The target is the liver-like fatty acid-binding protein from Enteropneusta.

Target sequence: MAGCDTADLVGKWELVRHENSEALFAAIGVPEELRQKMAAIKNTMDIQEQDGDWVITETTFPGQPDRVQKFRLGQEEELPTLFGKRKCIVTLEGGKLMNRSANPEEPIEFVGCREVINGELVVKAILPKKDVVGTAYYAKIG

Starting minibinder: MRLEAAKKIVRFFKTSGIETNAKNIKYYVHKAGLSLDEIKEVVKRLFPYLDEFQINVYAEMVQ

Co-folded model of the target and the binder:
Amino acid sequence: MAGCDTADLVGKWELVRHENSEALFAAIGVPEELRQKMAAIKNTMDIQEQDGDWVITETTFPGQPDRVQKFRLGQEEELPTLFGKRKCIVTLEGGKLMNRSANPEEPIEFVGCREVINGELVVKAILPKKDVVGTAYYAKIG
Amino acid sequence: MRLEAAKKIVRFFKTSGIETNAKNIKYYVHKAGLSLDEIKEVVKRLFPYLDEFQINVYAEMVQ
């Protein structure tokens, strides 16, 4: 039975602030000039779920298409991530949408976390082997 | 696409000691006359963790 309480996550969200994003992108080797462009972007994230099918649509850069992730919980999917296209498994754990790389042998092991705290969508990108966490905060816009 | 031309530039940056930045990448891809698609291949190989949108944007910066 698909009786999920996902209402807090579902909606349209706009980036309002972030923490430690420069260190995150530097740790994975994103060129400085590109990091500057990324820091200037006010992106949006649209999170939708219907009958176990999740769709997360995120703006990227002016003139570029959106990043679209489509998945079902617990199933291995190849998803476009901030670290490139990766095989991932997404789970819902205590109101947190957790995205983990499915292959621990990949050069970058990452964990993604999306949760709503005090009405804000909090999105963390975690690189455990590099001891780096980048956090982005979104306000609901619809 | 001249994939071997892109690979030669990547190998040059990985062996020469020249700083891998936008200014230097632009100089050598322009000198070699690479197309945008060839430049994207250079960027992808130099920065293997960029997503496709980041590759596109950076390739345009160095075109």
């Amino acid at each position: 039975m698909a009786g999920c309480d996902t209402a807090d996550l579902v909606g349209k969200w706009e980036l309002v602030r972030h923490e430690n994003s420069e260190a995150l992108f530097a740790a994975i080797g994103v060129p400085e000039e590109l990091r500057q462009k990324m820091a200037a972007i006010k992106n949006t994230m649209d999170i939708q779920e219907q009958d176990g099918d999740w769709v997360i649509t995120e703006t990227t850069f002016p003139g570029q298409p959106d990043r679209v992730q489509k998945f079902r919980l617990g199933q291995e999917e190849e998803l476009p991530t901030l670290f490139g296209k990766r095989k991932c498994i997404v789970t819902l754990e205590g109101g947190k949408l957790m995205n983990r790389s499915a292959n621990p042998e990949e050069p970058i092991e990452f964990v993604g976390c999306r949760e709503v705290i005090n009405g804000e969508l909090v999105v963390k990108a975690i690189l455990p082997k590099k001891d780096v966490v980048g956090t982005a905060y979104y306000a609901k816009i619809g | 696409m001249r994939l071997e031309a892109a690979k030669k530039i990547v190998r040059f940056f990985k062996t020469s000691g020249i700083e891998t930045n936008a200014k230097n990448i632009k100089y050598y891809v322009h000198k070699a006359g690479l197309s945008l698609d060839e430049i994207k291949e250079v960027v992808k190989r130099l920065f293997p963790y960029l997503d496709e949108f980041q590759i596109n944007v950076y390739a345009e910066m160095v075109q």

Every structure and every effect on binding described here is predicted by computation, not measured.

## Round 1: A22F/F47Y

A22F/F47Y: a worse binder, by prediction. In the starting design, binder A22 lies against target E33 and hydrogen-bonds to it through the backbone, while binder F47 rests on target P31. The variant cannot be placed reliably on the target. Either the added bulk at 22 or the new hydroxyl at 47 could be responsible. The start remains the running best.

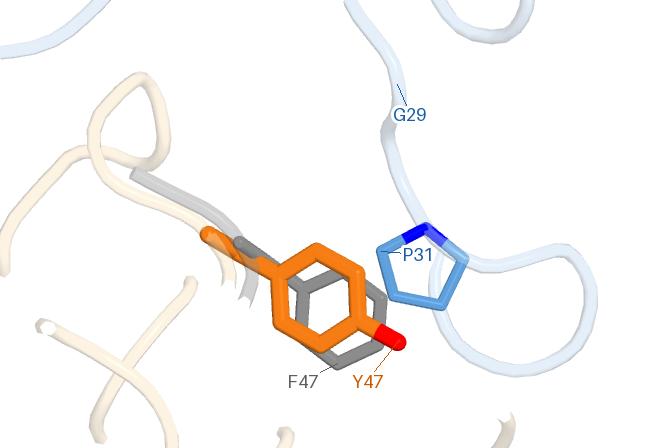
F47Y near target G29 and P31, with the old side chain in gray, the new one in orange and target residues in blue. Dashes in these pictures mark polar contacts in a single prediction; the text follows the consensus of the predictions, so the two can differ.

## Round 2: E60I

E60I is a predicted loss for binding. Position 60, in the binder's fourth helix, only grazes target Q64 as either glutamate or isoleucine, so the contacts do not explain the result. Losing a charge or adding a β-branched residue to the helix may matter.

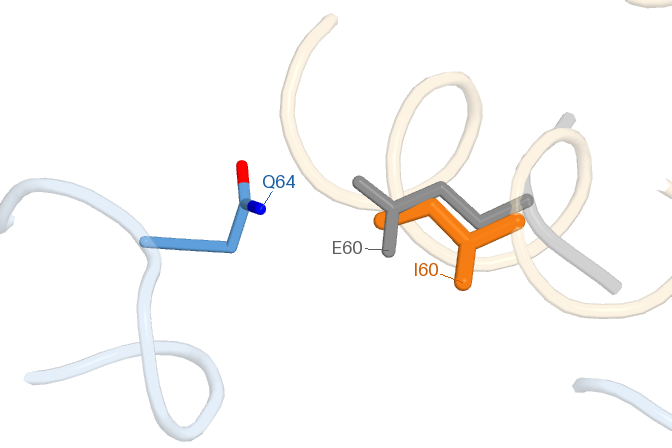
E60I beside target Q64.

## Round 3: D51T/Y58I

With D51T/Y58I, the binder's modelled hold on the target loosens sharply. Binder D51 forms a salt bridge from its loop to target R67, and binder Y58 covers target P31 and L34. Threonine cannot supply the charge, and isoleucine lacks the ring's broad face. No dependable complex emerges, and the two costs cannot be separated.

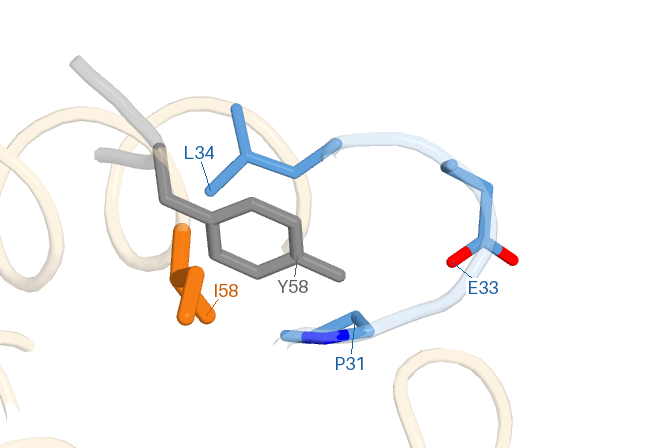
Y58I with target P31, E33 and L34.

## Round 4: F47L/M61Q

With F47L/M61Q, predicted binding goes down a long way. Binder M61, in the fourth helix, lies along E33, L34 and K37 of a target helix. Glutamine has similar length but brings a polar amide to that partly greasy surface, while leucine at binder 47 removes the ring that met target P31. Either could explain why the variant finds no clear position.

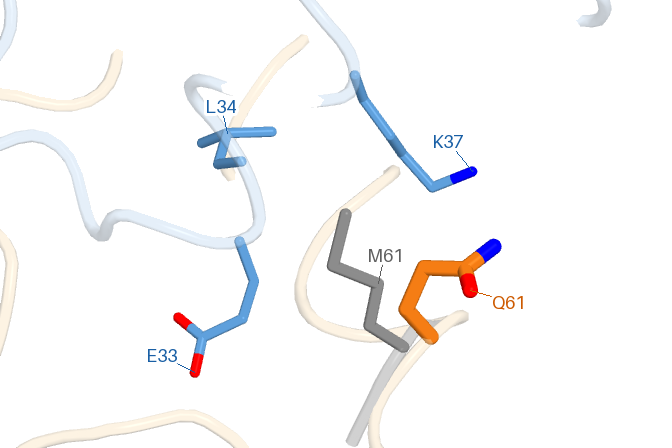
M61Q, overlaid on the earlier design's pose, with target E33, L34 and K37.

## Round 5: L50K/V57I

L50K/V57I: a much worse binder in the model. Binder L50 sits in a loop against the nonpolar target residues V30, P31 and L34, an unwelcoming place for lysine's charge. Binder V57 nestles among target L34, K37, F61 and Q64, where an extra carbon may not fit. The binding arrangement becomes uncertain, and neither mutation can be singled out.

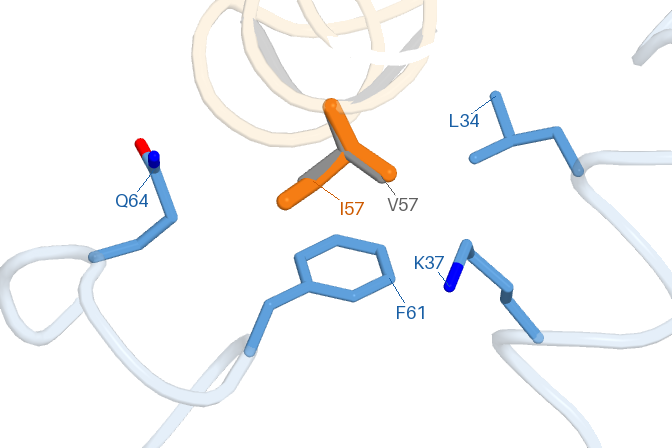
V57I, superimposed on the earlier design's pose, among target L34, K37, F61 and Q64.

## Round 6: M61A

M61A is a large predicted loss for binding. Alanine is too short to reproduce methionine's reach across target E33, L34 and K37, and the binder no longer docks convincingly. Because this mutation comes alone, it shows that the design depends on the side chain at 61, probably for covering L34 and the aliphatic stems of its charged neighbors.

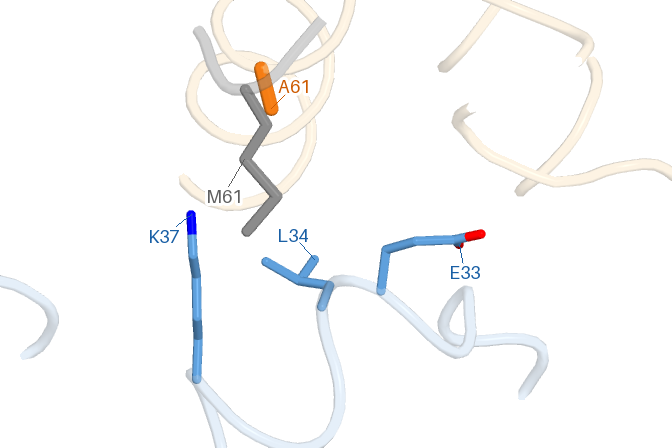
M61A facing target E33, L34 and K37.

## Round 7: F53L/V57G

With F53L/V57G, the computed hold loosens greatly. Binder F53 spreads over target T60, F61 and P65 through R67, and leucine offers less surface. Glycine at binder 57 removes the side chain between target L34 and F61 and may also destabilize the fourth helix. The variant has no trustworthy placement to tell these effects apart.

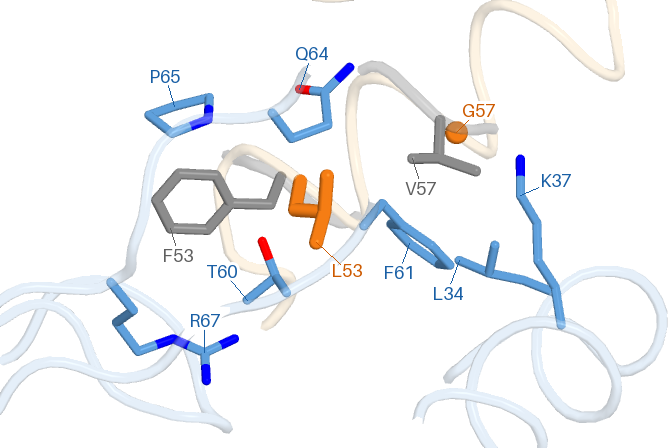
F53L/V57G with target L34, K37, T60, F61, Q64, P65 and R67.

## Round 8: L50F

What happens to predicted binding with L50F is that it falls steeply. Phenylalanine keeps binder 50 hydrophobic, yet the leucine's fit against target V30, P31 and L34 gives way to an uncertain complex. Shape seems to matter here, with a rigid ring perhaps too large for the space. The starting design is still the running best.

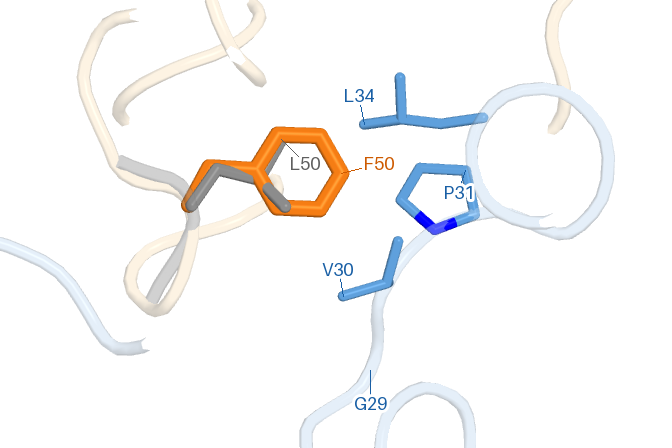
L50F, laid over the earlier design's pose, near target G29, V30, P31 and L34.

## Round 9: F53A/Y58F

F53A/Y58F: a better binder, as predicted. Binder A53 touches target T60 and Q64 in place of the old ring's wider footprint. Binder F58 keeps the tyrosine's contacts with target P31 and L34, without the hydroxyl. Elsewhere, binder A22 loses its backbone hydrogen bond to target E33, L50 leaves target P31, and Q54 leaves target F61.

The gain comes despite these losses. A small residue at 53 may let the helix settle more comfortably, or a fully nonpolar ring at 58 may suit its partners better. Both mutations are carried into the new running best.

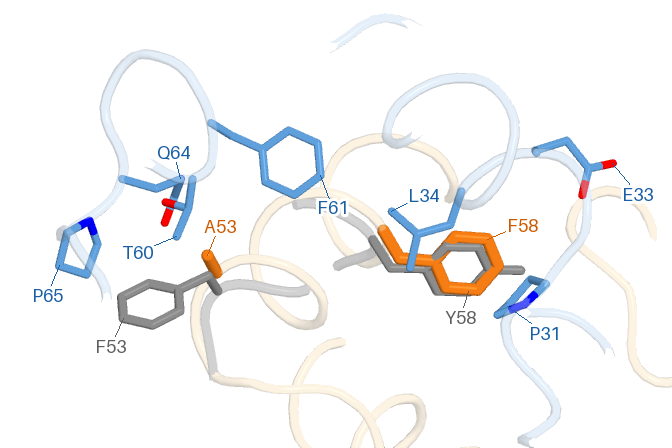
F53A/Y58F with target P31, E33, L34, T60, F61, Q64 and P65.

## Round 10: F58N

F58N is a major loss for modelled binding. The small, polar asparagine still touches target L34 but no longer reaches P31. Binder A22 and F47 pick up target L34, and F47 adds V30, while binder L50 loses both and Q54 loses L34. This reshuffling does not compensate, which suggests that the patch needs a broad hydrophobic cover from position 58.

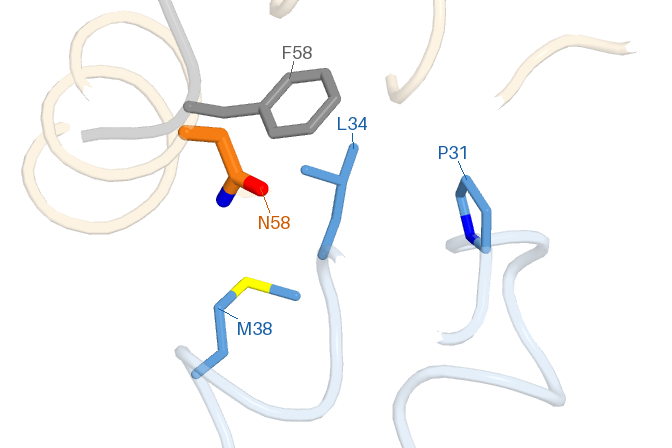
F58N near target P31, L34 and M38.

## Round 11: Y49F

With Y49F, the predicted hold on the target tightens. In the running best, this binder loop residue touches target I28 and I108. As phenylalanine it keeps I28 and trades I108 for G29, V30 and F83. Shedding the hydroxyl plausibly lets the ring tuck into this nonpolar corner without burying a polar group. Binder L50 releases target V30, and Q54 releases target L34. The running best is now Y49F/F53A/Y58F.

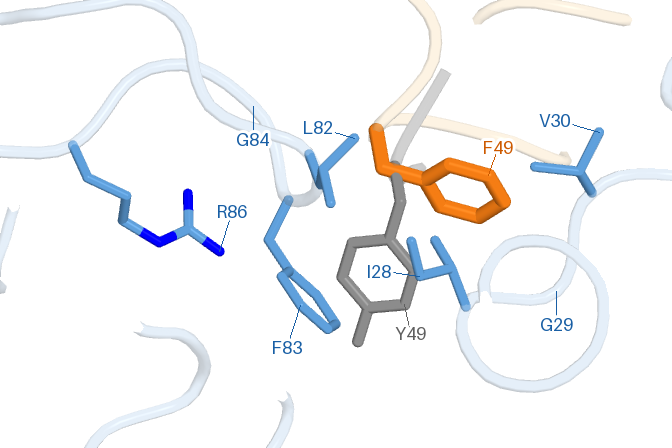
Y49F with target I28, G29, V30, L82, F83, G84 and R86.

## Round 12: I9V/K14R

With I9V/K14R, computed binding goes down. Both positions are in the binder's first helix, and neither makes lasting contact with the target before or after. The interface offers no explanation, although an indirect effect on the binder's fold is possible.

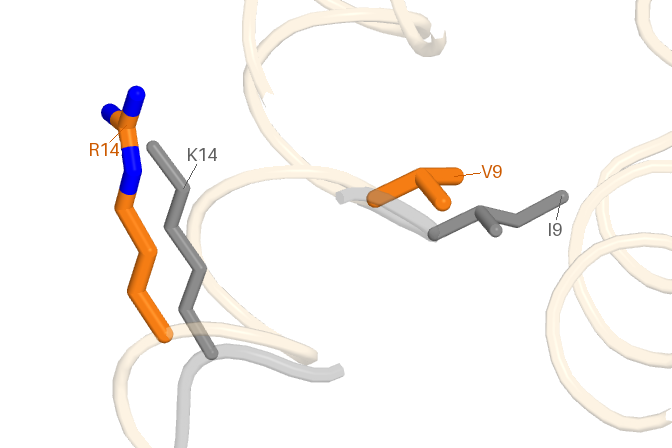
I9V/K14R, with no target residue close enough to be drawn.

## Round 13: A22S/N56F

A22S/N56F: a weaker predicted binder. Serine at 22, in the binder's second helix, replaces a simple contact with target E33 by a hydrogen bond. Phenylalanine at binder 56 still leans on target Q64 but cannot make the asparagine's hydrogen bond. Binder E52, A53 and V57 also lose target P65, T60 and L34, respectively. The fourth helix may be seated less well, though neither mutation is tested alone.

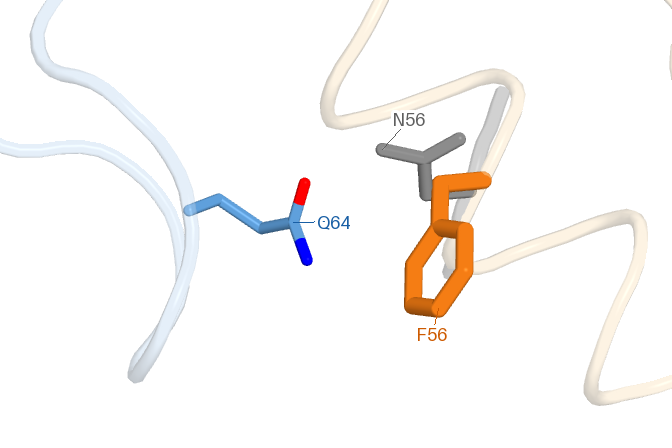
N56F beside target Q64.

## Round 14: A53W/F58I

A53W/F58I is a heavy predicted loss for binding, and leaves the binder without a credible docked position. Tryptophan puts a very large side chain where binder A53 meets target T60 and Q64, and isoleucine removes the ring over target P31 and L34. Isoleucine at 58 also accompanied the steep drop in round 3, but both times it came with another mutation.

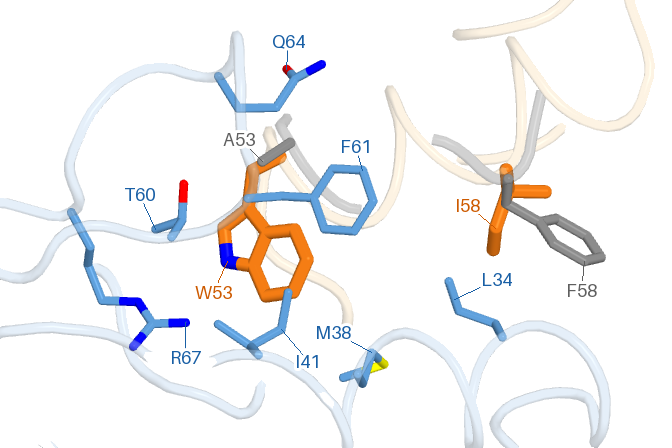
A53W/F58I with target L34, M38, I41, T60, F61, Q64 and R67.

## Round 15: A53Q

With A53Q, the modelled hold loosens. Glutamine keeps target T60 and Q64, adds F61 and P65, and hydrogen-bonds to the P65 backbone. However, binder F49 leaves target G29, V30 and F83 for P107 and I108, and binder L50 returns to target V30. A longer side chain at 53 seems to shift the binder, so that its local gains cost F49 its seat.

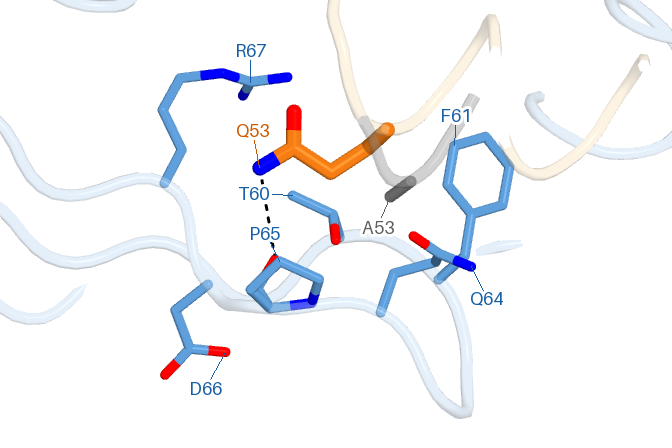
A53Q with target T60, F61, Q64, P65, D66 and R67.

## Round 16: F47V/F58L

What happens to expected binding with F47V/F58L is that it drops. Binder V47 still meets target P31, and L58 still meets P31 and L34, but these smaller side chains probably cover less than the rings did. Binder F49 slips from target G29 and V30 toward I108, L50 regains target V30, and E52 loses target P65. Keeping the same partners at the mutated positions is not enough.

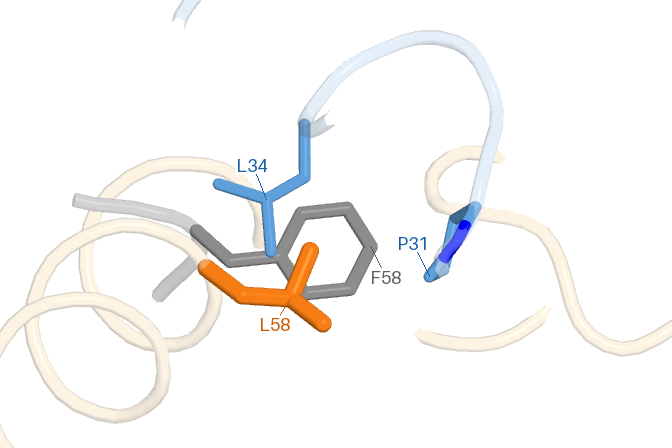
F58L against target P31 and L34.

## Round 17: F47Y/F49L

F47Y/F49L: a poorer binder in the prediction. Binder Y47 retains target P31. Binder L49 keeps target I28 and gains P107 and a backbone-to-backbone hydrogen bond with G84, but gives up G29, V30 and F83. Binder L50 and Q54 recover target V30 and L34, respectively, while E52 loses target P65. Leucine may fill the corner less well, though F47Y, also present in round 1, could share the cost.

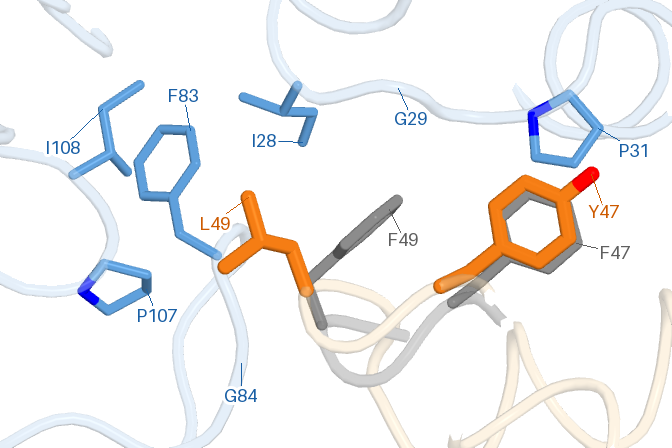
F47Y/F49L with target I28, G29, P31, F83, G84, P107 and I108.

## Round 18: F49M/A53V

F49M/A53V is a large loss for computed binding. The flexible binder M49 abandons target I28, G29, V30 and F83 for I108. Binder V53 keeps target Q64 and exchanges T60 for F61 and P65. Binder L50 regains target V30, while E52 and N56 lose their close fit to target P65 and Q64. As in round 15, enlarging 53 coincides with displacement of 49, but here 49 itself also changes.

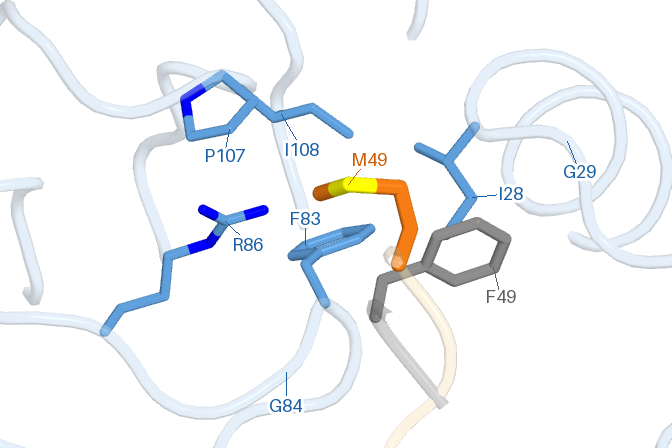
F49M with target I28, G29, F83, G84, R86, P107 and I108.

## Round 19: F47A/M61F

With F47A/M61F, the predicted hold loosens drastically, and no reliable complex forms. Alanine strips binder 47 of the ring that rested on target P31. Phenylalanine at binder 61 is hydrophobic, but may be too stiff to follow target E33, L34 and K37 as methionine does. Either could contribute, and the running best is unchanged.

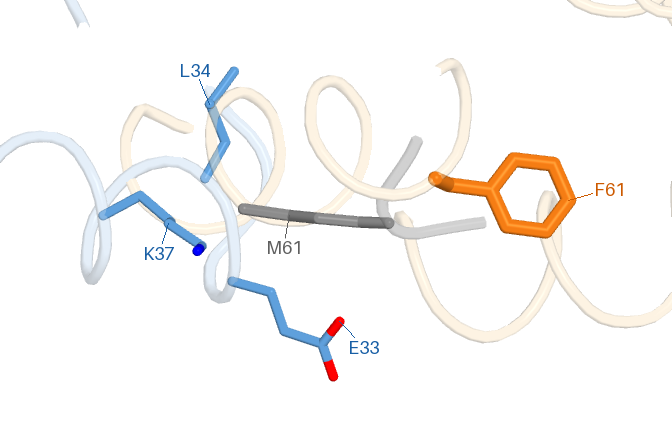
M61F, overlaid on the earlier design's pose, with target E33, L34 and K37.

## The overall best

The best design is Y49F/F53A/Y58F, from round 11. It is predicted to bind far better than the start, with a confidently modelled interface.

Final sequence: MRLEAAKKIVRFFKTSGIETNAKNIKYYVHKAGLSLDEIKEVVKRLFPFLDEAQINVFAEMVQ

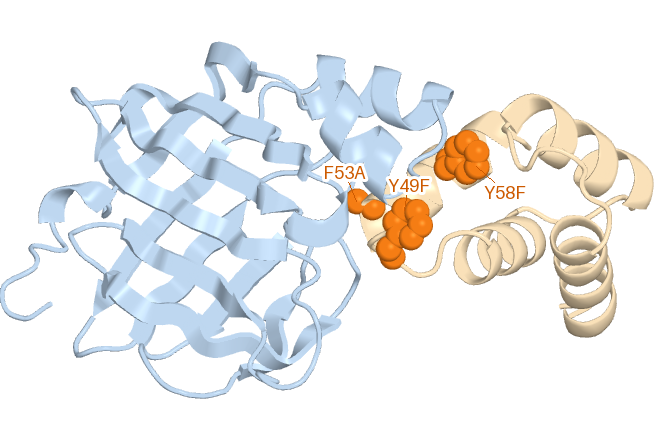
The whole final complex, with the target in pale blue, the binder in pale orange and side chains that differ from the start as orange spheres.

## What this target wants from a binder

The predictions favor well-fitted hydrophobic side chains around target V30, P31 and L34. Single mutations support phenylalanine at binder 49, against target I28, G29, V30 and F83; leucine at 50 and phenylalanine at 58, both on target L34; and methionine at 61, along target E33, L34 and K37. Binder F47 on target P31 and V57 between target L34 and F61 also look worth keeping, although they were only changed in pairs.

Near target T60 and Q64, the predictions favor a small residue, alanine, at binder 53. The best design also keeps binder D51 paired with target R67 and N56 hydrogen-bonded to target Q64, though neither interaction was tested alone.

They disfavor a hydroxyl on the ring at 49, a ring at 50, a longer side chain at 53, a small polar residue at 58 and truncation at 61. Added contacts or hydrogen bonds are no guarantee of better predicted binding, especially when they come with F49 leaving its nonpolar corner.